# Antibody variants against a mixed-charge site on a CRISPR-associated endonuclease

The site on this CRISPR-associated endonuclease posed a problem of mixed chemistry. Acidic, basic and hydrophobic side chains lay close together, so an antibody Fv had to cover nonpolar patches while compensating for the water it displaced from charged groups. All structures and all gains, losses and neutral effects described here were computed, not measured.

Target sequence: MIKRKVTTDWIVRQIREGKAYRFYLTSDWQKVRDAKKAKEHYECERCRAVGKYSPCEAVHHKLYLKVRPDLALDINNLECLCKDCHYKEHHKYEPKKLKDEFAERW

Starting Fv: VH: QVQLVQSGAEVKKPGASVKVSCKAFGYTSTSSLMHWVRQAPGQGLEWVGWITMEEGLTNYAQKFQGRVTMTRDTSISTAYMELSRLRSDDTAVYYCARPSPSSQGNAIWGQGTMVTVSS VL: DIQMTQSPSSVSASVGDRVTIACRASESIFKSLNWYQQRPGKAPQLLIYAADKLQSGVPSRFSGSGSGTDFTLTINSLQPEDFATYYCQQIRDLPLTFGGGTKLEIK

The two are predicted to dock like this:
């Protein structure tokens, strides 16, 4: 776990160096991720929206880290997804290997 | 609440440089991005890049890499975009934009700065 | 780069009509799509974010739909002030890219 203060500029530097994964190892990320899961009652938000119940398996950035690093810790930019919805988010018909966003599955 | 005011229109010759300013009013956050978007006459919108207001880190569209420089002066809440080695196809209105606190899209736009490049 | 294709490039309609504008992404962007309205001589204004969420202050006759690659902006009961050009924008990946625009003309 990385215990530094996470700022927009630090995130941008990590992305430039090919080290975006470091953001997901920070305590700041882990705190907001856990807060988001609790806020959504550990449920997949997309399943809940259609009257279904599935457990949250990943916390996903709605606006990706490289596009909006300033919203990286904004709980309103996070979404709880079950395994199936997380898979569909990244592919329509193929399995996705999530190297760049591996901490979102955690 | 937040308003972005840009510098006035500019007329330049090919090969020159232009520096457009964008001053923010009514907003105190320094953690947000400032985007720059241009629009050639009669054409669509084109993203130029963004700058972080806190430390001035930038990301430019590849098309502008090497010709665009974005800077800011946090003491006067102002962002700048400089485009060098101007060509006639750089003639456009240049906008600055940023998200509002309540939105995830670019909800706050400057009025635009017309830059005309002609011989 | 993610290319955004808008159709139609222009449309004429009467006050009170329902108008639909399409936007297609060259690859999946999920719901990372904005819609903007640009009136002549003015800066763009955000109408819709996250594909289907209405920006504050935008009339309810505007709506957005879609996910993945195919998106739609709908204007119900067209008003004279809706004469403008409409742009979609993907915000999934850099560089950010816009559709080519749809000019809406009121008969």
């Amino acid at each position: 776990m990385i215990k530094r203060k996470v700022t927009t500029d630090w995130i941008v530097r990590q992305i430039r160096e090919g080290k975006a994964y470091r953001f997901y190892l920070t305590s700041d990320w882990q705190k907001v991720r856990d807060a988001k899961k609790a806020k959504e009652h550990y449920e997949c938000e997309r399943c809940r929206a259609v009257g279904k119940y599935s457990p949250c398996e990943a916390v996903h950035h709605k606006l990706y880290l490289k596009v909006r690093p300033d919203l990286a810790l904004d709980i309103n930019n996070l979404e709880c997804l079950c395994k199936d919805c997380h898979y569909k988010e990244h592919h329509k018909y193929e399995p996705k290997k999530l190297k760049d966003e591996f901490a979102e599955r955690w | 609440q937040v308003q972005l005011v840009q510098s006035g229109a500019e007329v330049k010759k090919p090969g020159a440089s232009v520096k457009v300013s964008c001053k923010a009013f009514g907003y105190t956050s320094t953690s947000s991005l400032m985007h720059w978007v241009r629009q050639a006459p009669g054409q669509g919108l084109e993203w130029v890049g963004w700058i972080t207001m806190e430390e001035g880190l930038t990301n430019y569209a590849q098309k502008f890499q090497g010709r665009v420089t974005m800077t800011r002066d946090t003491s006067i809440s102002t962002a700048y975009m400089e485009l060098s080695r101007l060509r006639s196809d750089d003639t456009a209105v240049y906008y600055c934009a940023r998200p509002s606190p309540s939105s995830q899209g670019n909800a706050i736009w400057g009025q635009g700065t017309m830059v005309t490049v002609s011989s | 780069d993610i290319q955004m294709t808008q159709s139609p490039s222009s449309v004429s309609a009467s006050v009170g009509d329902r108008v639909t504008i399409a936007c297609r992404a060259s690859e999946s962007i999920f719901k990372s799509l904005n819609w903007y309205q640009q009136r002549p001589g003015k800066a763009p204004q955000l109408l819709i974010y996250a594909a289907d969420k209405l920006q504050s202050g935008v009339p309810s006759r505007f709506s957005g739909s879609g996910s993945g690659t195919d998106f739609t902006l709908t204007i119900n009961s067209l008003q004279p002030e809706d004469f403008a050009t409409y742009y979609c924008q993907q915000i999934r990946d850099l560089p950010l890219t816009f559709g080519g625009g749809t000019k809406l003309e009121i008969k």

Numbering is sequential along each chain. Antibody residues are marked VH or VL, and unmarked residues belong to the target.

At the start, CDR-H2 lay against the helical residues D9, V12, R13 and R16. CDR-H3 and CDR-L3 met the loop carrying L63, Y64, K66, V67 and R68, while CDR-L1 reached R46 and E89. Each candidate was built from, and compared with, the best design so far, called the working design.

## VH L33M/VL S32F

VH L33 rested against D70, and VL S32 only grazed K62. With methionine and phenylalanine in their places, predicted affinity was lower, and the starting Fv remained the working design. The candidate could not be placed reliably on the target, so contacts offered no explanation.

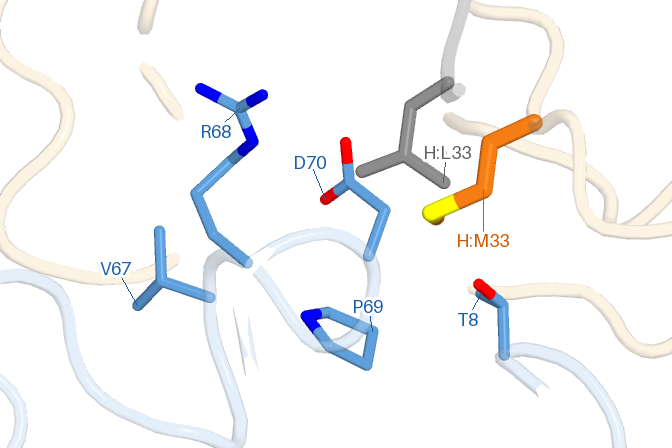
VH L33M near target R68, P69 and D70, with the old side chain gray, the new one orange and target residues blue. Dashes in these pictures mark polar contacts in a single prediction; only those that persist from model to model count as bonds in the text.

## VH P99D/Q104Y

In CDR-H3, VH P99 touched R68, while VH Q104 touched L63 and made a backbone hydrogen bond to R68. Changing them to aspartate and tyrosine was predicted to strengthen binding, and both changes were kept.

VH D99 formed a salt bridge with R68, although it also sat near the like-charged D70. VH Y104 covered L63 and L71 and hydrogen-bonded to the N76 backbone. Together, the charge pair and wider nonpolar contact probably outweighed the loss of contact between VH L33 and D70.

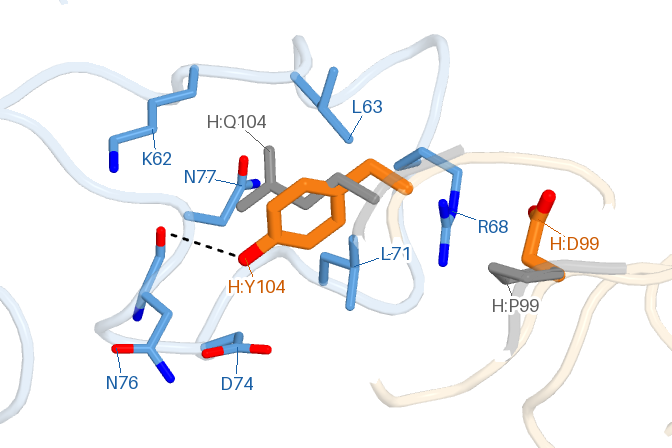
VH P99D/Q104Y with target L63, R68, L71 and N76.

## VH N59V/VL L94Q

VH N59 in CDR-H2 brushed R16, and VL L94 in CDR-L3 lay against V67. Predicted affinity decreased with valine and glutamine there, so neither was retained. No dependable pose emerged. A polar amide may have suited V67 less well than leucine did, but the effects of the two changes could not be separated.

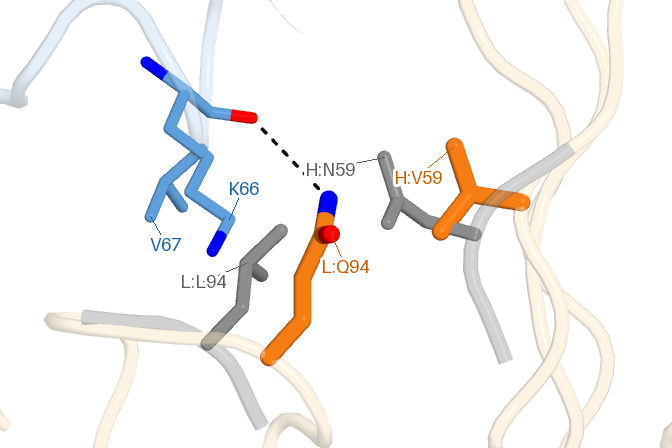
The VH N59V/VL L94Q changes, shown with target K66 and V67.

## VH E54K/L57E

In CDR-H2, VH E54 sat near the similarly acidic D9, and VH L57 spanned D9, V12 and R16. Introducing lysine and glutamate left predicted affinity about the same, and the working design stood.

VH K54 found no steady partner. VH E57 formed a salt bridge with R16 but brought its own negative charge near D9, while VH T52 and VH E55 lost their hydrogen bonds to D9. Elsewhere, VH L33 reached D70 and VH W50 reached P69. The gains and losses plausibly cancelled.

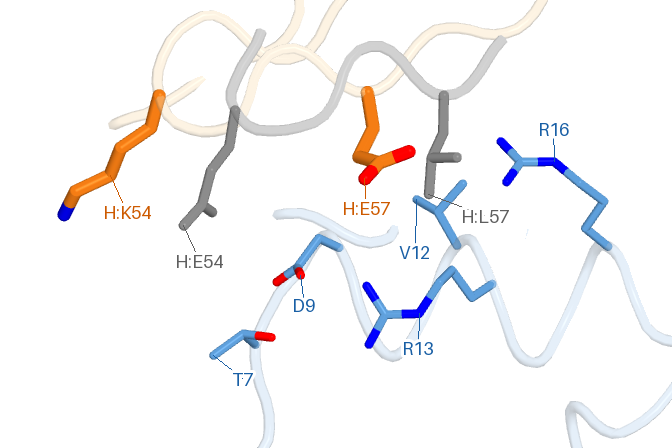
VH E54K/L57E beside target D9, V12, R13 and R16.

## VL S32N

VL S32 in CDR-L1 made only glancing contact with K62 and L63. Predicted affinity increased when it became asparagine, and the change entered the working design.

VL N32 hydrogen-bonded to the K62 backbone and settled against L63, although VH L57 lost touch with R16. The longer amide side chain apparently bridged a gap that serine could not.

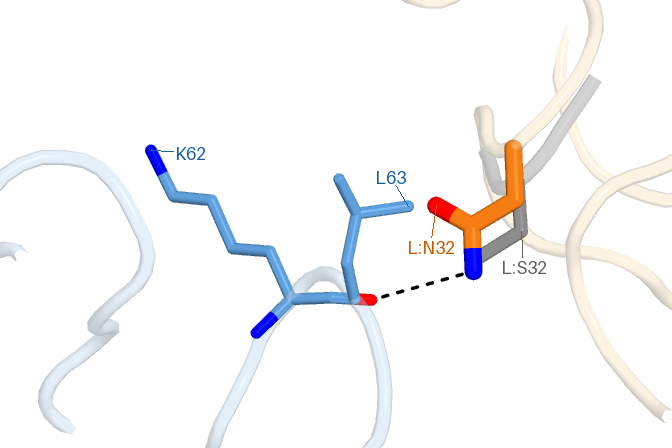
VL S32N next to target K62 and L63.

## VL S28V/R92Y

VL S28 in CDR-L1 touched target Y93. VL R92 in CDR-L3 lay against Y64, hydrogen-bonded to it and formed a salt bridge with E89. The valine and tyrosine replacements were expected to reduce affinity sharply and were dropped.

VL V28 still touched target Y93. VL Y92 contacted Y64 and K99, but without the hydrogen bond or salt bridge. VL N32 and VL L94 also lost their contacts, while VL F30 gained E89 and Y93. Removing the arginine may have unsettled the wider VL interface, though that change was not tested alone.

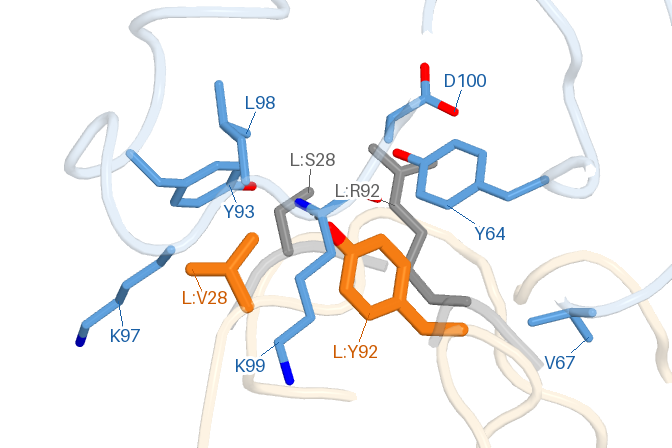
VL S28V/R92Y among target Y64, V67, Y93 and K99.

## VH T52N/VL S28W

VH T52 in CDR-H2 hydrogen-bonded to D9 and nestled against D9 and V12, while VL S28 touched target Y93. With asparagine and tryptophan substituted, predicted affinity was much lower, and the candidate was set aside.

VH N52 bonded to T8 instead, and VL W28 met target K92. Neighbouring hydrogen bonds rearranged, with VH E55 also trading D9 for T8. A poorer fit around D9 was one likely cost, and the bulky tryptophan may have been another.

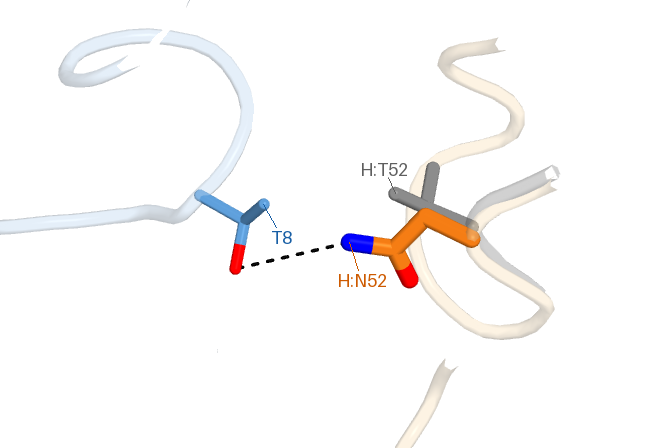
VH T52N near target T8, with the old binder laid onto the new pose.

## VH L33H/VL N32Y

VH L33 in CDR-H1 now touched P69, and VL N32 engaged L63 and the K62 backbone. Histidine and tyrosine at these positions were predicted to weaken binding greatly, and neither was kept. The modelled pose was too uncertain to interpret. Crowding by a ring at VL 32 would fit both this candidate and the phenylalanine one, but each also replaced VH L33.

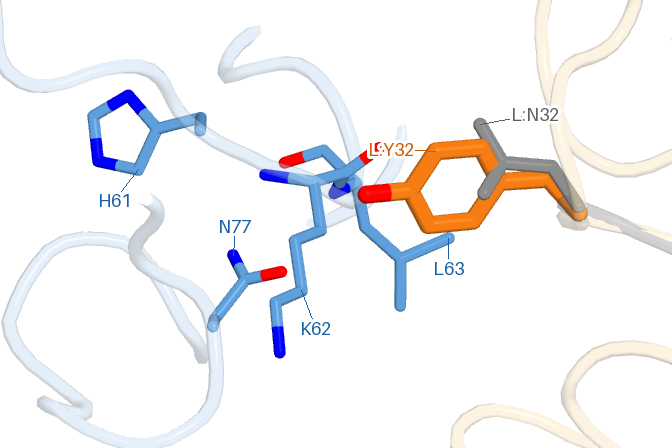
VL N32Y near target K62, L63 and N77, with the variant laid onto the earlier design's pose.

## VH P101R/Y104W

VH P101 had no steady target contact, whereas VH Y104 covered L63 and L71 and bonded to the N76 backbone. The change to arginine and tryptophan was expected to enhance affinity, and this candidate became the working design.

VH R101 hydrogen-bonded to the D70 backbone, and VH W104 spread across K62, L63, L71 and N77. The broader ring and new bond together seemed to repay the loss of the N76 bond and of one between VH S31 and T8.

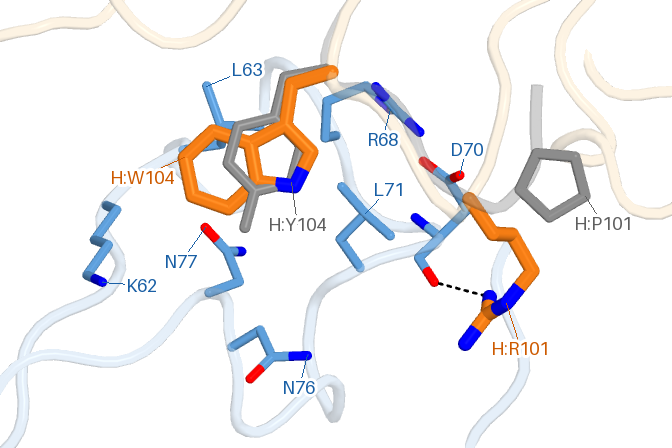
VH P101R/Y104W with target K62, L63, D70, L71 and N77.

## VH S31T

VH S31 in CDR-H1 skimmed D70. Predicted affinity was essentially unchanged with threonine, so serine stayed. VH T31 made a backbone hydrogen bond to T8, but VH W104 lost contact with L71, perhaps an even trade.

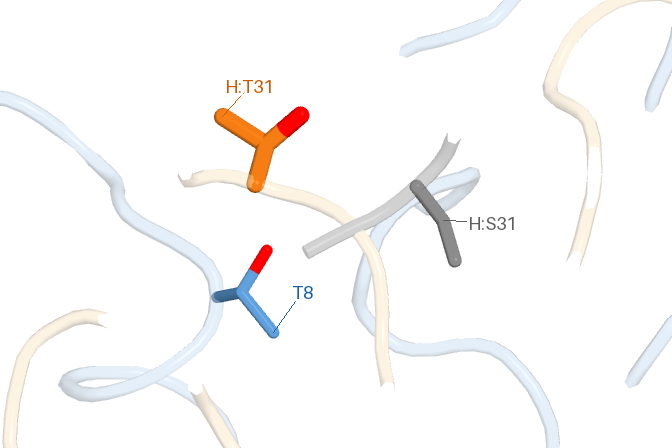
VH S31T beside target T8, with the old binder laid onto the new pose.

## VH S103K/VL F30L

VH S103 in CDR-H3 scarcely reached R68, and VL F30 in CDR-L1 leaned on R46 and K62. Predicted affinity decreased steeply with lysine and leucine, and both were discarded.

VH K103 remained at the fringe of R68, VL L30 touched E89 instead, and VH S100 lost its backbone hydrogen bond to R68. A positive charge near R68 may have disturbed CDR-H3, although the altered VL contacts could also have contributed.

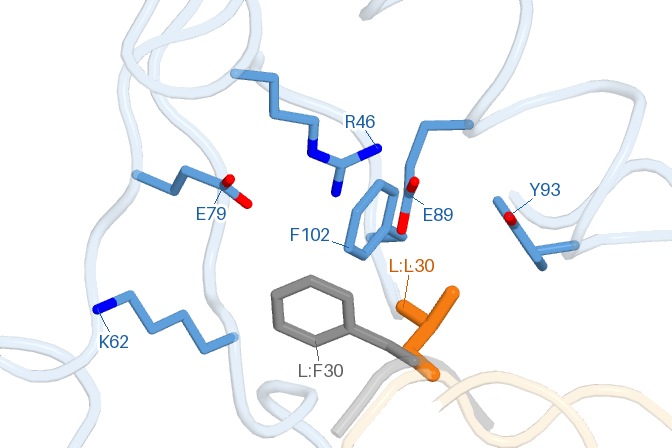
VL F30L among target R46, K62 and E89.

## VH T52A/VL N32L

VH T52 hydrogen-bonded to D9, and VL N32 to the K62 backbone. Alanine and leucine in their places were predicted to weaken binding substantially, leaving the working design as it was.

VH A52 merely brushed T8, and VH E55 lost its salt bridge with R13. VL L32 touched K62 and L63, but its side chain could not form a hydrogen bond. Nonpolar contact was probably an inadequate substitute at one or both positions.

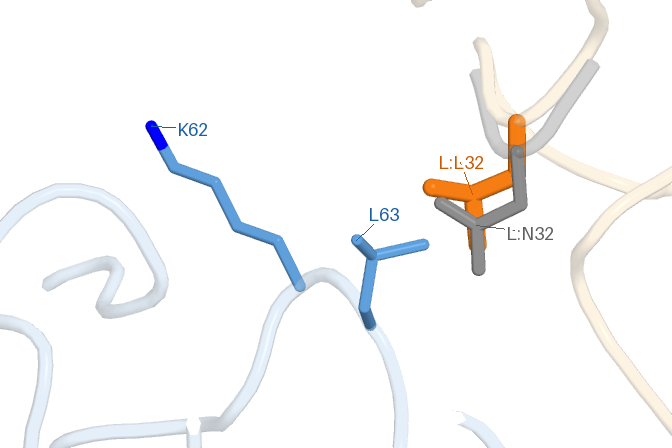
VL N32L against target K62 and L63.

## VH R101K/N106L

In CDR-H3, VH R101 bonded to the D70 backbone, while VH N106 had no persistent target contact. Predicted affinity was higher with lysine and leucine, and both were carried forward.

VH K101 gave up the hydrogen bond and lay against L71, and VH L106 still had no steady partner. These contacts did not clearly explain the gain, which might have involved the shape of the loop.

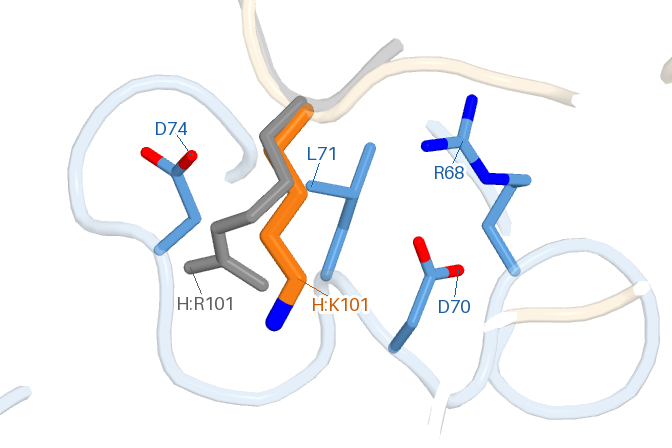
VH R101K near target R68, D70, L71 and D74.

## VL F30D

VL F30 by now rested on K62. Aspartate there had little effect on predicted affinity, and phenylalanine was retained. VL D30 formed a salt bridge with R46 but approached the acidic E89, so the attraction may have been offset by repulsion and the lost ring contact.

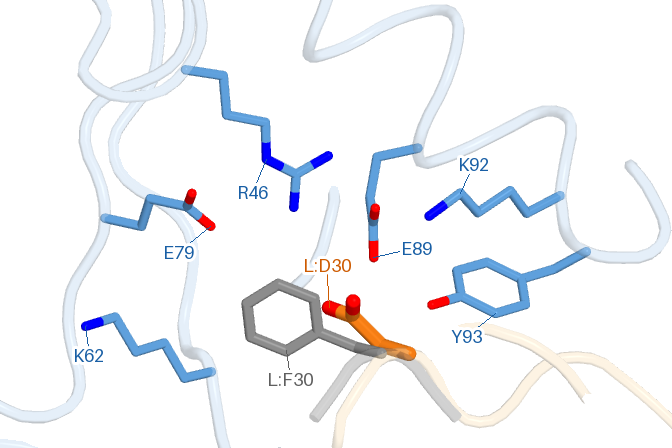
VL F30D with target R46, K62 and E89.

## VH S100G/VL D93P

VH S100 in CDR-H3 made a backbone hydrogen bond to R68, and VL D93 in CDR-L3 formed a salt bridge with K66. Glycine and proline were expected to reduce affinity markedly and were not adopted.

Both interactions vanished, and VL P93 only grazed V67. VH K101 lost L71, and VH W104 lost L71 and N76. Beyond the missing charge pair, glycine's flexibility or proline's rigidity may have distorted the loops.

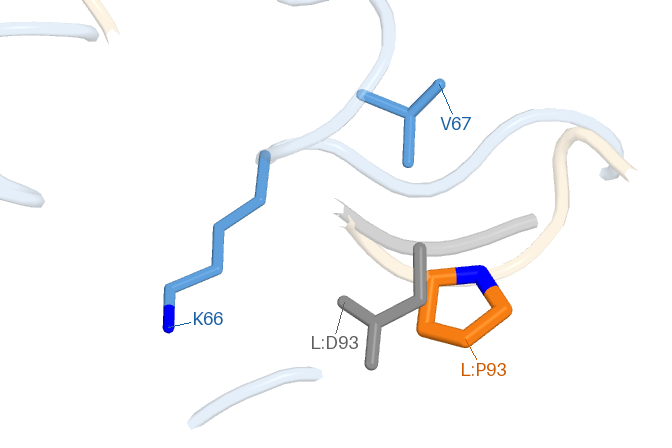
VL D93P beside target K66 and V67.

## VH P99D/P101K/Q104W/N106L/VL S32N

The best design overall was the working design reached with VH R101K/N106L. Its predicted affinity was far higher than that of the starting Fv, and its interface was modelled with confidence.

Final Fv: VH: QVQLVQSGAEVKKPGASVKVSCKAFGYTSTSSLMHWVRQAPGQGLEWVGWITMEEGLTNYAQKFQGRVTMTRDTSISTAYMELSRLRSDDTAVYYCARDSKSSWGLAIWGQGTMVTVSS VL: DIQMTQSPSSVSASVGDRVTIACRASESIFKNLNWYQQRPGKAPQLLIYAADKLQSGVPSRFSGSGSGTDFTLTINSLQPEDFATYYCQQIRDLPLTFGGGTKLEIK

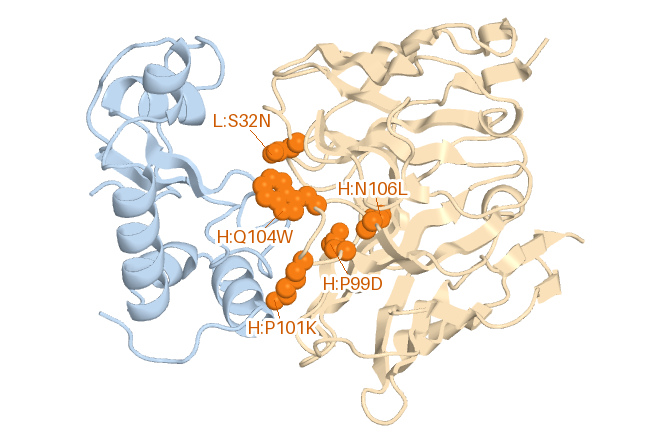
The whole final complex, with the target pale blue, the binder pale orange and side chains that differ from the start as orange spheres.

Along the target loop, the predictions favored an acid at VH 99 facing R68 and a large aromatic at VH 104 over L63 and L71, together with VH K101 and VH L106. All arrived in paired changes, so their individual shares remained uncertain. The clearest preference was for asparagine at VL 32, whose compact amide reached the K62 backbone.

The favored designs also kept VH T52 against D9 and V12, the VH S100 backbone bond to R68, and hydrophobic VL L94 on V67. Salt bridges joined VH E55 to R13, VL R92 to E89 and VL D93 to K66. VH 31 tolerated threonine, and VL 30 tolerated aspartate.

The predictions disfavored candidates that removed established polar partners at VH 52, VL 92 or VL 93, put large hydrophobic residues at VL 32, or placed glycine or lysine beside R68 at VH 100 or VH 103, respectively. New salt bridges to R16 or R46, each with a target acid nearby, brought no net predicted gain.